# Nanobody replacements against an LpdD-like chaperone-like protein

The surface under review belongs to an LpdD-like chaperone-like domain-containing protein from Eubacteriales. It takes in parts of two helices and the neighbouring loops and strands, mixing hydrophobic, polar and charged side chains. The binder is a 113-residue nanobody (VHH). All structures and binding effects described here come from a prediction model, with no laboratory measurement behind them.

Target sequence, possibly one domain of the protein: MKNFYIEEGEGKHKVFLWAVATGDGILVNILGGEKPHLGAVVVSLPRPGLADPSVTSCTTSVLPLPGHKDDEAARPVAELLAKVTGQPVSVAVGMHIHEAKKEDIDKLLHNTRVAADRLLKLLDIE

Starting nanobody: EVQLVESGGGVVQPGGSLRLSCVASRITDRVMVVAWYRQTPGNQRDWLATILGLNRARYADSVKGRFTVSRDNAKNTVYLQMNSLRPEDTALYYCRDVLGDYWGQGTLVTVSS

Here is the predicted structure of the unmutated complex.
Amino acid sequence: MKNFYIEEGEGKHKVFLWAVATGDGILVNILGGEKPHLGAVVVSLPRPGLADPSVTSCTTSVLPLPGHKDDEAARPVAELLAKVTGQPVSVAVGMHIHEAKKEDIDKLLHNTRVAADRLLKLLDIE
Amino acid sequence: EVQLVESGGGVVQPGGSLRLSCVASRITDRVMVVAWYRQTPGNQRDWLATILGLNRARYADSVKGRFTVSRDNAKNTVYLQMNSLRPEDTALYYCRDVLGDYWGQGTLVTVSS
């Protein structure tokens, strides 16, 4: 079992990613913005694609908490990690910026994706 | 945009071996999922093997036990080791970046006496 910690971005757009790789599943927490919290939990389960078995598809379940839209950030990460690693993935996410503009949301999503890509590179060393 | 170049094809006798290479020629910050396919004239491309992150690999039943896929991240290269080759393995072999859906141009393998 290995633990990983990644920071990406700066200021109110900074994201923090903490992951545990179990050997048969990856547990991920993503926090950030001005008010970190728990906004959504997503689980992605990999499976071979129906039309093309060379492709890994996902079955994804989303549990959003009331009043939060963090599932929009969590789902792409969970699916990316599951597709690349072939393992089940859970992502818990909580990022909030007060009166966020579209550019703030886009920066948080970008920083989240970069953190996920960095995690994948670190996992591949193992 | 990823560019892929296959190499290592050639003529080999039945029972022989070849190692194909797939080199990615652009810089990328992501781990690639790479699949190998082959194609004979008049037919669709057949999936052979996929290498995922964490060096996990999947194989089509037709090549399991004879073909092995591996990765060298330092060289940004994926290999397909083909052993115990048969005349029916004669085909044009392609690699594909599965997530980006980019294909190489192919390398020809001919298995004959």
């Amino acid at each position: 079992m290995k633990n990983f910690y990644i920071e990406e971005g700066e200021g109110k757009h900074k994201v923090f990613l903490w992951a545990v790789a179990t050997g048969d599943g990856i547990l991920v927490n993503i926090l950030g913005g001005e008010k970190p919290h728990l906004g959504a939990v997503v689980v992605s389960l990999p499976r071979p694609g129906l039309a093309d078995p060379s492709v890994t598809s996902c079955t994804t379940s989303v549990l959003p908490l009331p009043g939060h839209k963090d599932d929009e950030a969590a789902r792409p990460v969970a699916e990316l990690l599951a597709k690349v690693t072939g393992q089940p993935v859970s992502v818990a996410v909580g990022m909030h910026i007060h009166e966020a503009k579209k550019e703030d949301i886009d920066k948080l999503l970008h920083n989240t994706r970069v953190a996920a890509d960095r995690l994948l590179k670190l996992l591949d060393i193992e | 945009e990823v560019q892929l170049v296959e190499s290592g094809g050639g003529v080999v006798q039945p029972g022989g071996s070849l190692r194909l290479s797939c080199v990615a020629s652009r810089i990328t910050d992501r781990v690639m999922v790479v699949a190998w396919y082959r194609q004979t004239p008049g037919n669709q491309r057949d999936w052979l093997a996929t290498i995922l992150g964490l060096n996990r690999a999947r194989y089509a039943d037709s090549v399991k036990g004879r073909f092995t896929v591996s990765r060298d991240n330092a060289k940004n290269t994926v290999y397909l080791q083909m052993n115990s080759l048969r005349p029916e393995d004669t085909a044009l072999y392609y690699c594909r970046d599965v997530l980006g859906d980019y294909w190489g141009q192919g390398t020809l393998v001919t298995v004959s006496s």

Numbering runs sequentially along each chain and follows no antibody scheme. Each mutant is made from, and compared with, the reference, meaning the best design so far. The first reference is the starting nanobody, which the model cannot place reliably on the target.

## Leu99Glu

The binder's Leu99, in CDR3, has no assignable contacts. Making it glutamate is predicted to leave binding about where it is, and the reference stays. Glu99 only grazes target Leu80 and Arg113, apparently too lightly for its charge to matter.

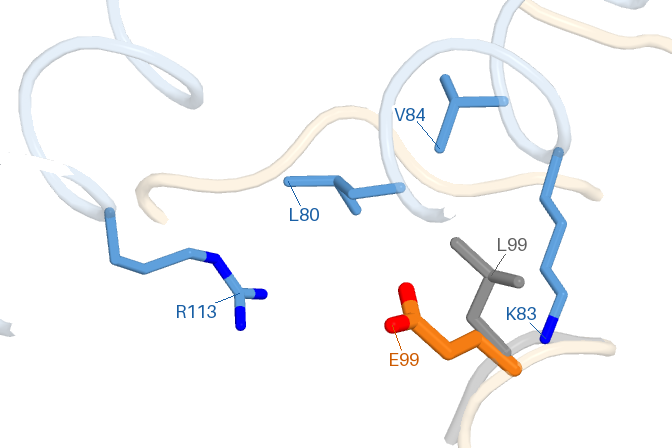
Leu99Glu near target Leu80, Lys83, Val84 and Arg113, with the old side chain gray, the new one orange and target residues blue, as in the other close-ups. Throughout, dashed lines are the polar contacts of just the one model drawn; only those that persist from model to model count as bonds in the text.

## Val98Tyr

Val98, also in the binder's CDR3, has no established partner before taking on an aromatic ring. Val98Tyr is likely a setback. The mutant's position remains uncertain, so no contact explains the result.

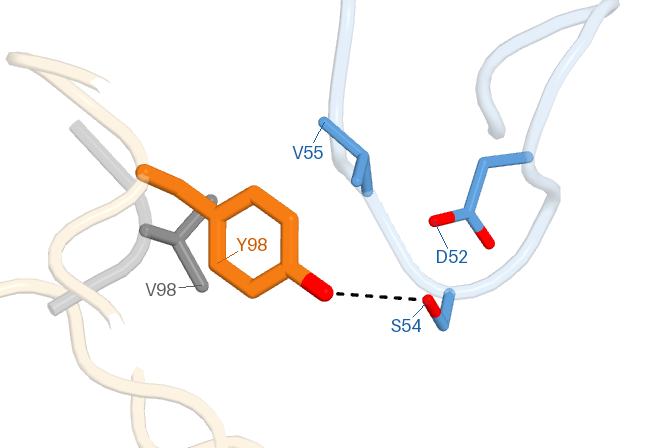
Val98Tyr with target Asp52, Ser54 and Val55.

## Arg30Phe

This replacement removes a positive charge from the binder's CDR1, where Arg30's contacts are unknown. The predicted effect is that binding gets weaker. Phe30 brings no dependable docking, leaving the cause open.

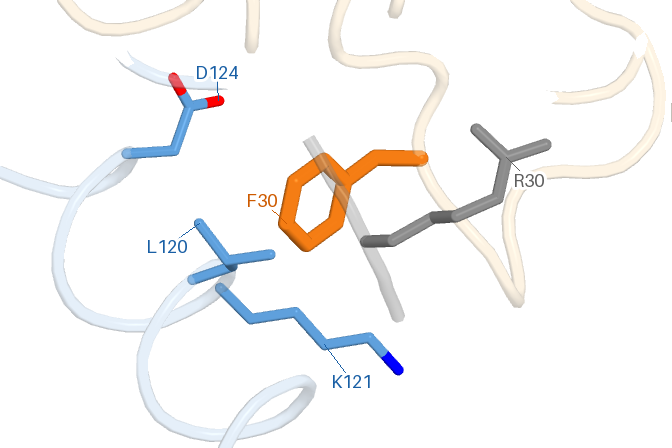
Arg30Phe with target Leu120, Lys121 and Asp124, the old binder overlaid on the new pose.

## Arg56Asn

The binder's Arg56, in CDR2 and without defined contacts, becomes shorter and neutral. After Arg56Asn, the model expects a loss in affinity relative to the reference. Neither complex is settled enough to show why.

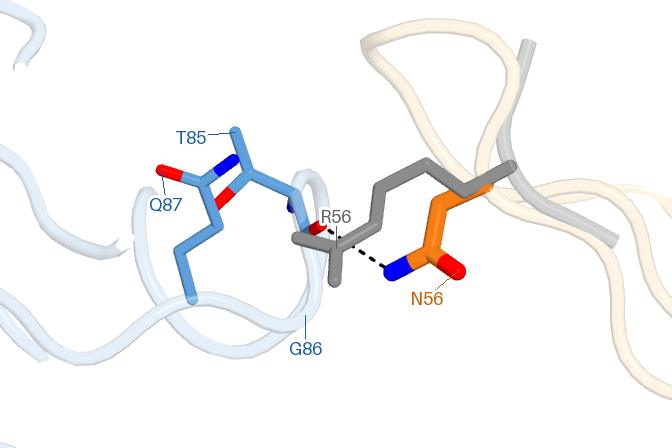
Arg56Asn with target Thr85, Gly86 and Gln87.

## Arg58Tyr + Val98Ile

Neither Arg58 in the binder's CDR2 nor Val98 in CDR3 has a known partner yet. In terms of predicted binding to the target, this pair makes the binder inferior to the reference. Placement is still unresolved, and the two effects cannot be separated.

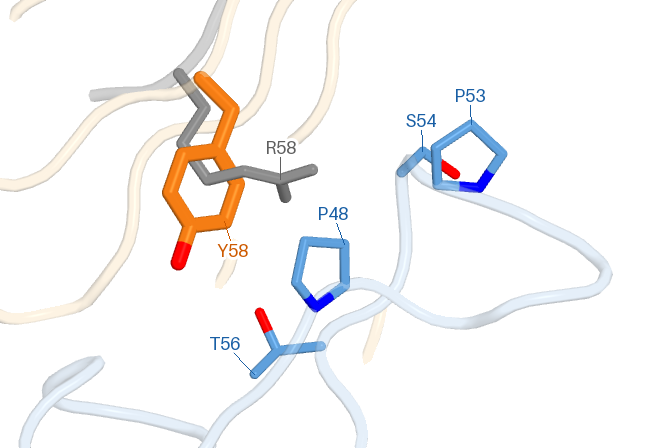
Arg58Tyr with target Pro48, Pro53, Ser54 and Thr56.

## Gly53Ile

The binder's Gly53, in CDR2, has no side chain and no identifiable contacts. Gly53Ile is worth a look, because it is predicted to improve binding, and it becomes the reference.

The nanobody now has a defined position. Ile53 forms a backbone-to-backbone hydrogen bond with target Val84 and rests against Val84, Thr85 and Asp124. Its branched hydrocarbon probably fills space between the two helices, and may also steady a loop that glycine leaves flexible.

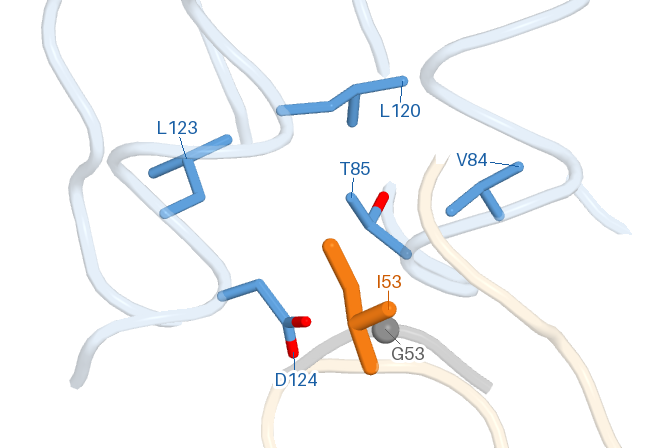
Gly53Ile with target Val84, Thr85, Leu120, Leu123 and Asp124.

## Leu52Asn + Ile53Phe

The binder's Leu52 lies against target Thr85, beside Ile53 and its hold on Val84, Thr85 and Asp124. Changing both is likely a major setback. The model can no longer dock the nanobody reliably. Phenylalanine may be too bulky, asparagine may give up useful hydrophobic contact, or both.

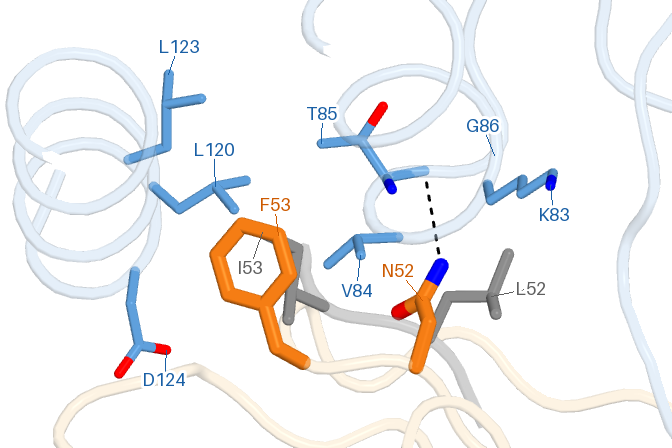
Leu52Asn + Ile53Phe with target Lys83 to Gly86, Leu120, Leu123 and Asp124.

## Ile53Thr

Here the binder's Ile53 alone changes, keeping its branched shape but turning smaller and polar where it meets target Val84, Thr85 and Asp124. The predicted effect is weaker binding.

Thr53 keeps the backbone bond and adds another hydrogen bond to the backbone of target Val84, while binder Asp29 gains a salt bridge with target Lys121. Packing against Thr85 disappears, however. Nonpolar bulk seems worth more here than the added polar contacts.

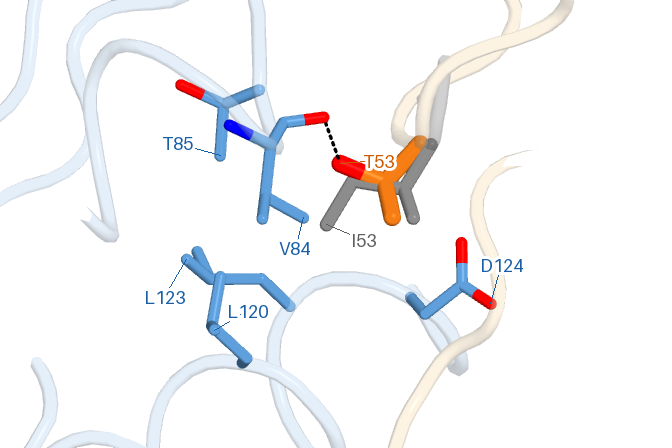
Ile53Thr with target Val84, Thr85, Leu120, Leu123 and Asp124.

## Leu52Tyr + Leu54Arg

Both binder leucines flanking Ile53 touch target Thr85, and Leu54 also reaches Leu123. With these replacements, the binder is expected to gain affinity, and both are carried forward.

Tyr52 hydrogen-bonds to target Thr56 and lies across it and the stretch from Lys83 to Gly86. Arg54 still touches target Leu123 and adds hydrogen bonds to Gln87 and the Thr22 backbone. Binder Ile53 also reaches Leu123, although binder Trp47 and Thr50 lose contacts with target Pro53 and Ser54. Side chains that can both pack and hydrogen-bond plausibly suit this partly polar rim, but neither earns the credit alone.

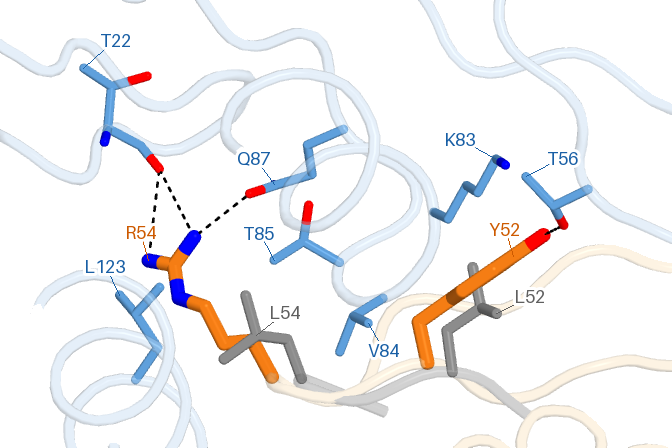
Leu52Tyr + Leu54Arg with target Thr22, Thr56, Lys83 to Thr85, Gln87 and Leu123.

## Arg56Asn with Tyr52, Ile53 and Arg54 present

The binder's Arg56 now hydrogen-bonds to the backbone of target Gly23 and leans on Gln87. In this setting, Arg56Asn presumably makes the binder superior to the reference, and it is kept.

Asn56 bonds to the backbone of target Thr85 instead. Binder Arg71 gains a salt bridge with target Asp124, Ile53 reaches Leu120, and Arg54 shifts its packing from Leu123 to Thr85. Binder Tyr52 gives up packing on target Thr56 and Lys83. Since the same replacement fares worse in the starting nanobody, the short amide probably helps only once the rest of CDR2 holds it near the target backbone.

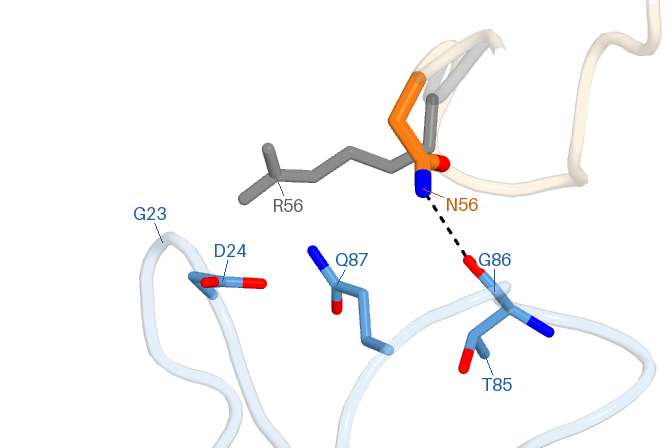
Arg56Asn with target Gly23, Asp24 and Thr85 to Gln87.

## Arg54Lys

The binder's Arg54 hydrogen-bonds to target Gln87 and the Thr22 backbone, touches Thr85 and forms a salt bridge with Glu126. Lysine keeps the charge, yet is predicted to impair binding severely.

Lys54 loses all those contacts and only rests on target Leu123. Binder Ile53 lets go of target Leu120, while Tyr52 regains Lys83. Charge alone appears insufficient, as arginine's broad guanidinium group can bridge partners that lysine's single amine cannot.

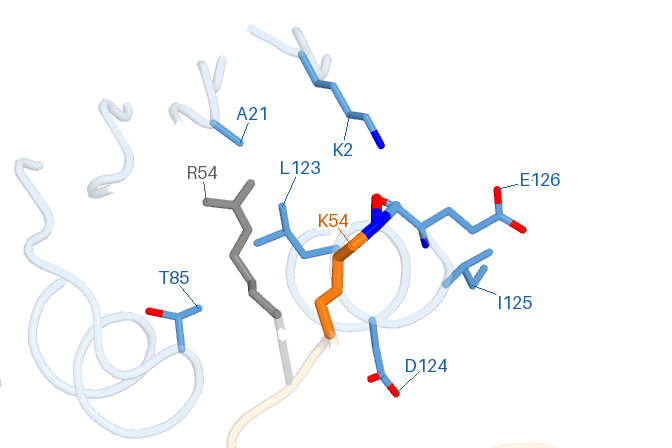
Arg54Lys with target Lys2, Ala21, Thr85 and Leu123 to Glu126.

## Asp29Trp + Tyr52His

The binder's Asp29, in CDR1, just brushes target Lys121, while Tyr52 bonds to Thr56 and covers Val84 to Gly86. This pair is likely an improvement, and the mutant becomes the reference.

Trp29 lies against target Lys121 and Asp124. His52 preserves tyrosine's contacts and adds packing on Thr56. Binder Val31 moves from target Leu120 and Asp124 to Val84, and Ile53 leaves Leu120. Binder Thr50 recovers its bond to the target Ser54 backbone, and Arg54 its contact with Leu123. A broad ring over the helix and a compact one at Thr56 could each contribute.

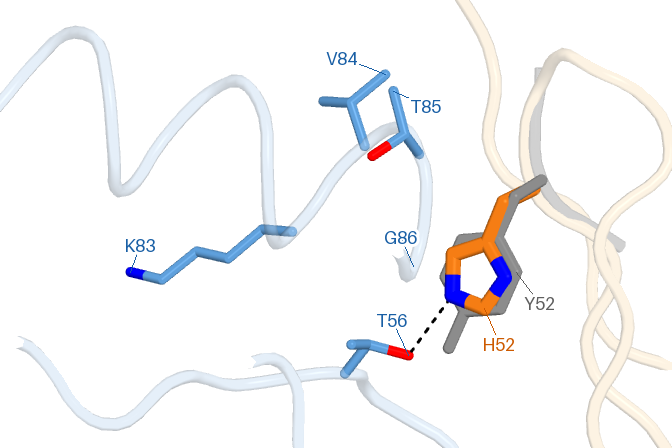
Tyr52His with target Thr56 and Lys83 to Gly86.

## Arg96Tyr

The binder's Arg96, in CDR3, forms a salt bridge with target Asp52. The expected effect of Arg96Tyr is that binding gets much weaker.

Tyr96 finds no lasting partner and the nanobody shifts, pulling binder Trp29 off target Lys121 and Asp124, and Val31 off Val84. The charge pair therefore seems to help orient the whole binder.

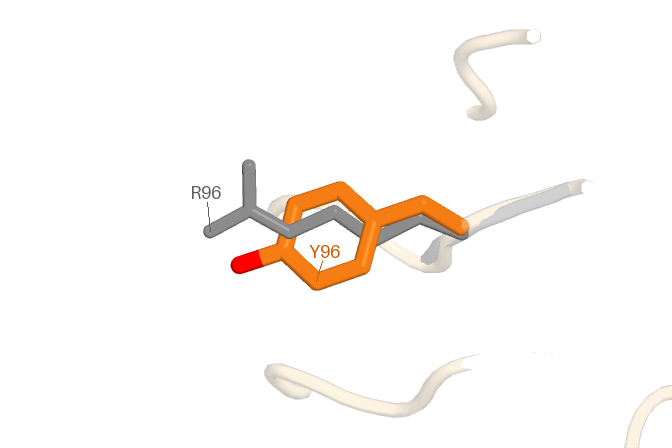
Arg96Tyr, with the old binder overlaid on the new pose and no target residue near enough to draw.

## Ile53Pro + Arg54Asn

The binder's Ile53 bonds to the target Val84 backbone and contacts Val84, Thr85, Leu123 and Asp124, while Arg54 engages Thr22, Gln87 and Leu123. After both replacements, the model expects a large loss in affinity.

Pro53 only skims target Val84 and Asp124, and Asn54 scarcely reaches Thr85 and Gln87. Binder Asn73 loses a hydrogen bond to target Asp124, though His52 and Arg96 gain bonds to the Val84 backbone and Ser54, respectively. Proline lacks a backbone NH and asparagine lacks arginine's reach, so either could be responsible.

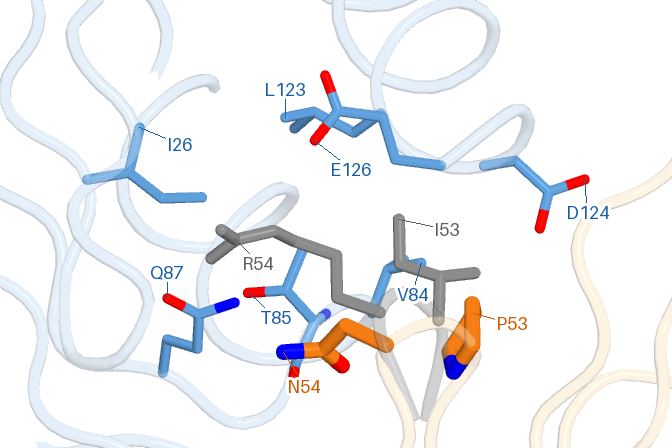
Ile53Pro + Arg54Asn with target Ile26, Val84, Thr85, Gln87, Leu123, Asp124 and Glu126.

## Arg54Ile

A hydrophobic side chain replaces the binder's Arg54, which bonds to target Thr22 and Gln87 and touches Leu123. In terms of modelled binding, this leaves the mutant far below the reference.

Ile54 merely sits against target Gln87, and binder Ile53 loses Leu123. Binder Arg58 gains a bond to the target Val55 backbone. As with lysine, the missing hydrogen bonds at position 54 are the probable cause.

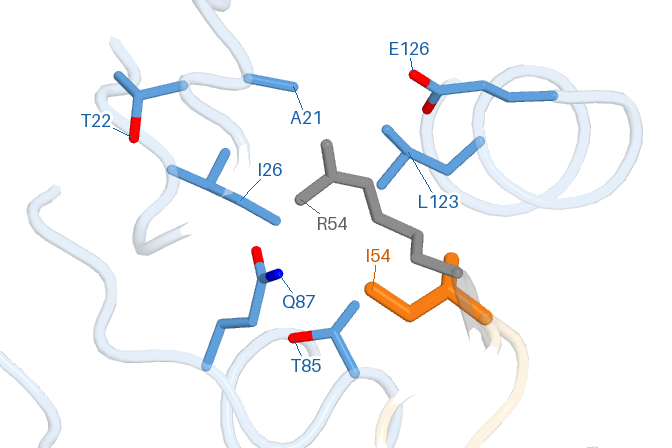
Arg54Ile with target Ala21, Thr22, Ile26, Thr85, Gln87, Leu123 and Glu126.

## Trp29His

The binder's Trp29 covers target Lys121 and Asp124. Swapping in the smaller histidine ring is predicted to impair binding.

His29 makes no sustained contact. Binder Arg30 gains a salt bridge with target Asp124 and Met32 takes over from Val31 at Val84, but Asn73 loses a bond to Asp124. Tryptophan's larger face is probably what lets this position reach the helix.

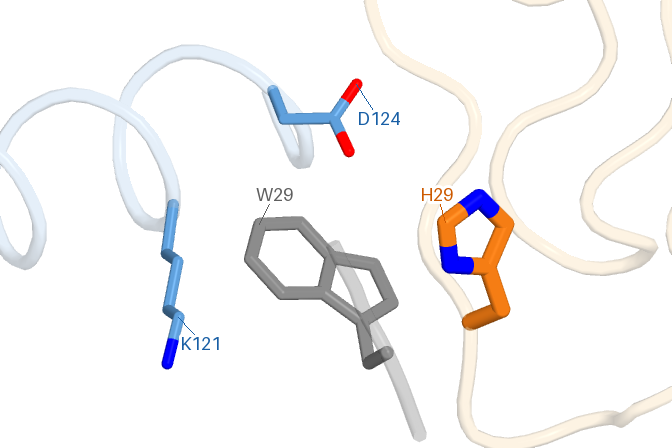
Trp29His with target Lys121 and Asp124.

## Ile53Asn + Arg96Tyr

These replacements alter the binder's Ile53, seated among target Val84, Thr85, Leu123 and Asp124, and Arg96, paired with Asp52. Together they are likely a severe setback. No trustworthy placement remains. Arg96Tyr is already very costly alone, so asparagine's share is unknown.

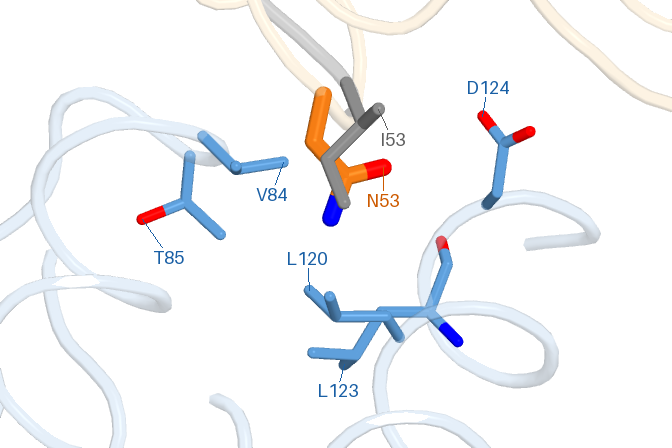
Ile53Asn with target Val84, Thr85, Leu120, Leu123 and Asp124, the mutant overlaid on the reference pose.

## Val33Ile

The binder's Val33, in CDR1, sits against target Val84, and isoleucine adds one carbon. The computed effect is weaker binding. Ile33 touches the same residue, so the contacts do not explain the loss, though crowding is possible.

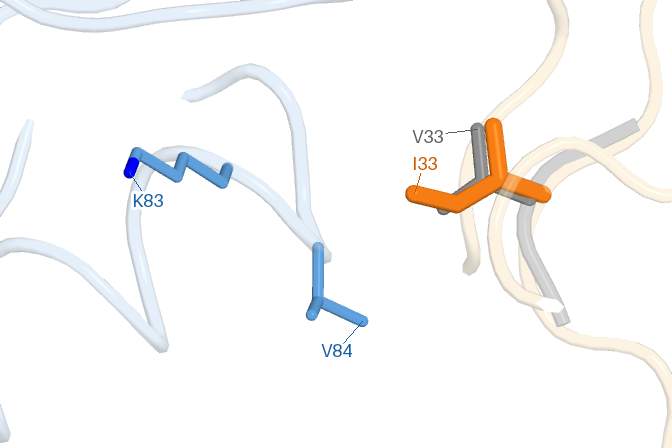
Val33Ile with target Lys83 and Val84.

## The overall best design

The best design is the reference established by Asp29Trp + Tyr52His. Relative to the start it carries Asp29Trp + Leu52His + Gly53Ile + Leu54Arg + Arg56Asn, and it is predicted to bind far better, with a confidently modelled interface.

Final nanobody: EVQLVESGGGVVQPGGSLRLSCVASRITWRVMVVAWYRQTPGNQRDWLATIHIRNNARYADSVKGRFTVSRDNAKNTVYLQMNSLRPEDTALYYCRDVLGDYWGQGTLVTVSS

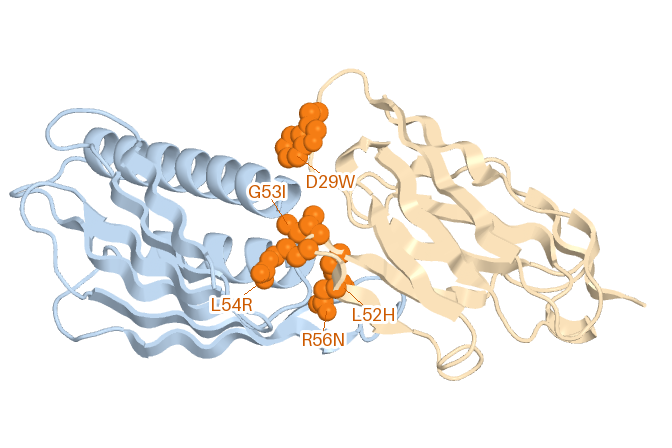
The whole final complex, with the target pale blue, the binder pale orange and side chains that differ from the start as orange spheres.

## What this target wants from a binder

The predictions favor an interface centered on CDR2, wrapped around target Val84 to Gln87. Binder position 53 does best with isoleucine, a branched hydrophobe that lodges between the helices while its backbone bonds to Val84. Position 54 favors arginine, which reaches both target Thr22 and Gln87. Position 52 accommodates a ring that can hydrogen-bond to target Thr56, and position 56, once the loop is seated, favors asparagine against the Thr85 and Gly86 backbone.

On one flank, the model prefers tryptophan at binder position 29 over target Lys121 and Asp124, with framework Arg71 and Asn73 also engaging Asp124. Binder Val31 and Val33 cover target Val84. On the other flank, it favors keeping binder Arg96 paired with target Asp52, while binder Tyr37, Trp47, Thr50, Arg58 and Val98 hold the target stretch from Pro53 to Thr56.

The predictions argue against glycine or threonine at binder position 53, lysine or isoleucine at 54, histidine at 29, isoleucine at 33 and tyrosine at 96. Phenylalanine, proline and asparagine at 53 are suspect too, though each appears only alongside another replacement.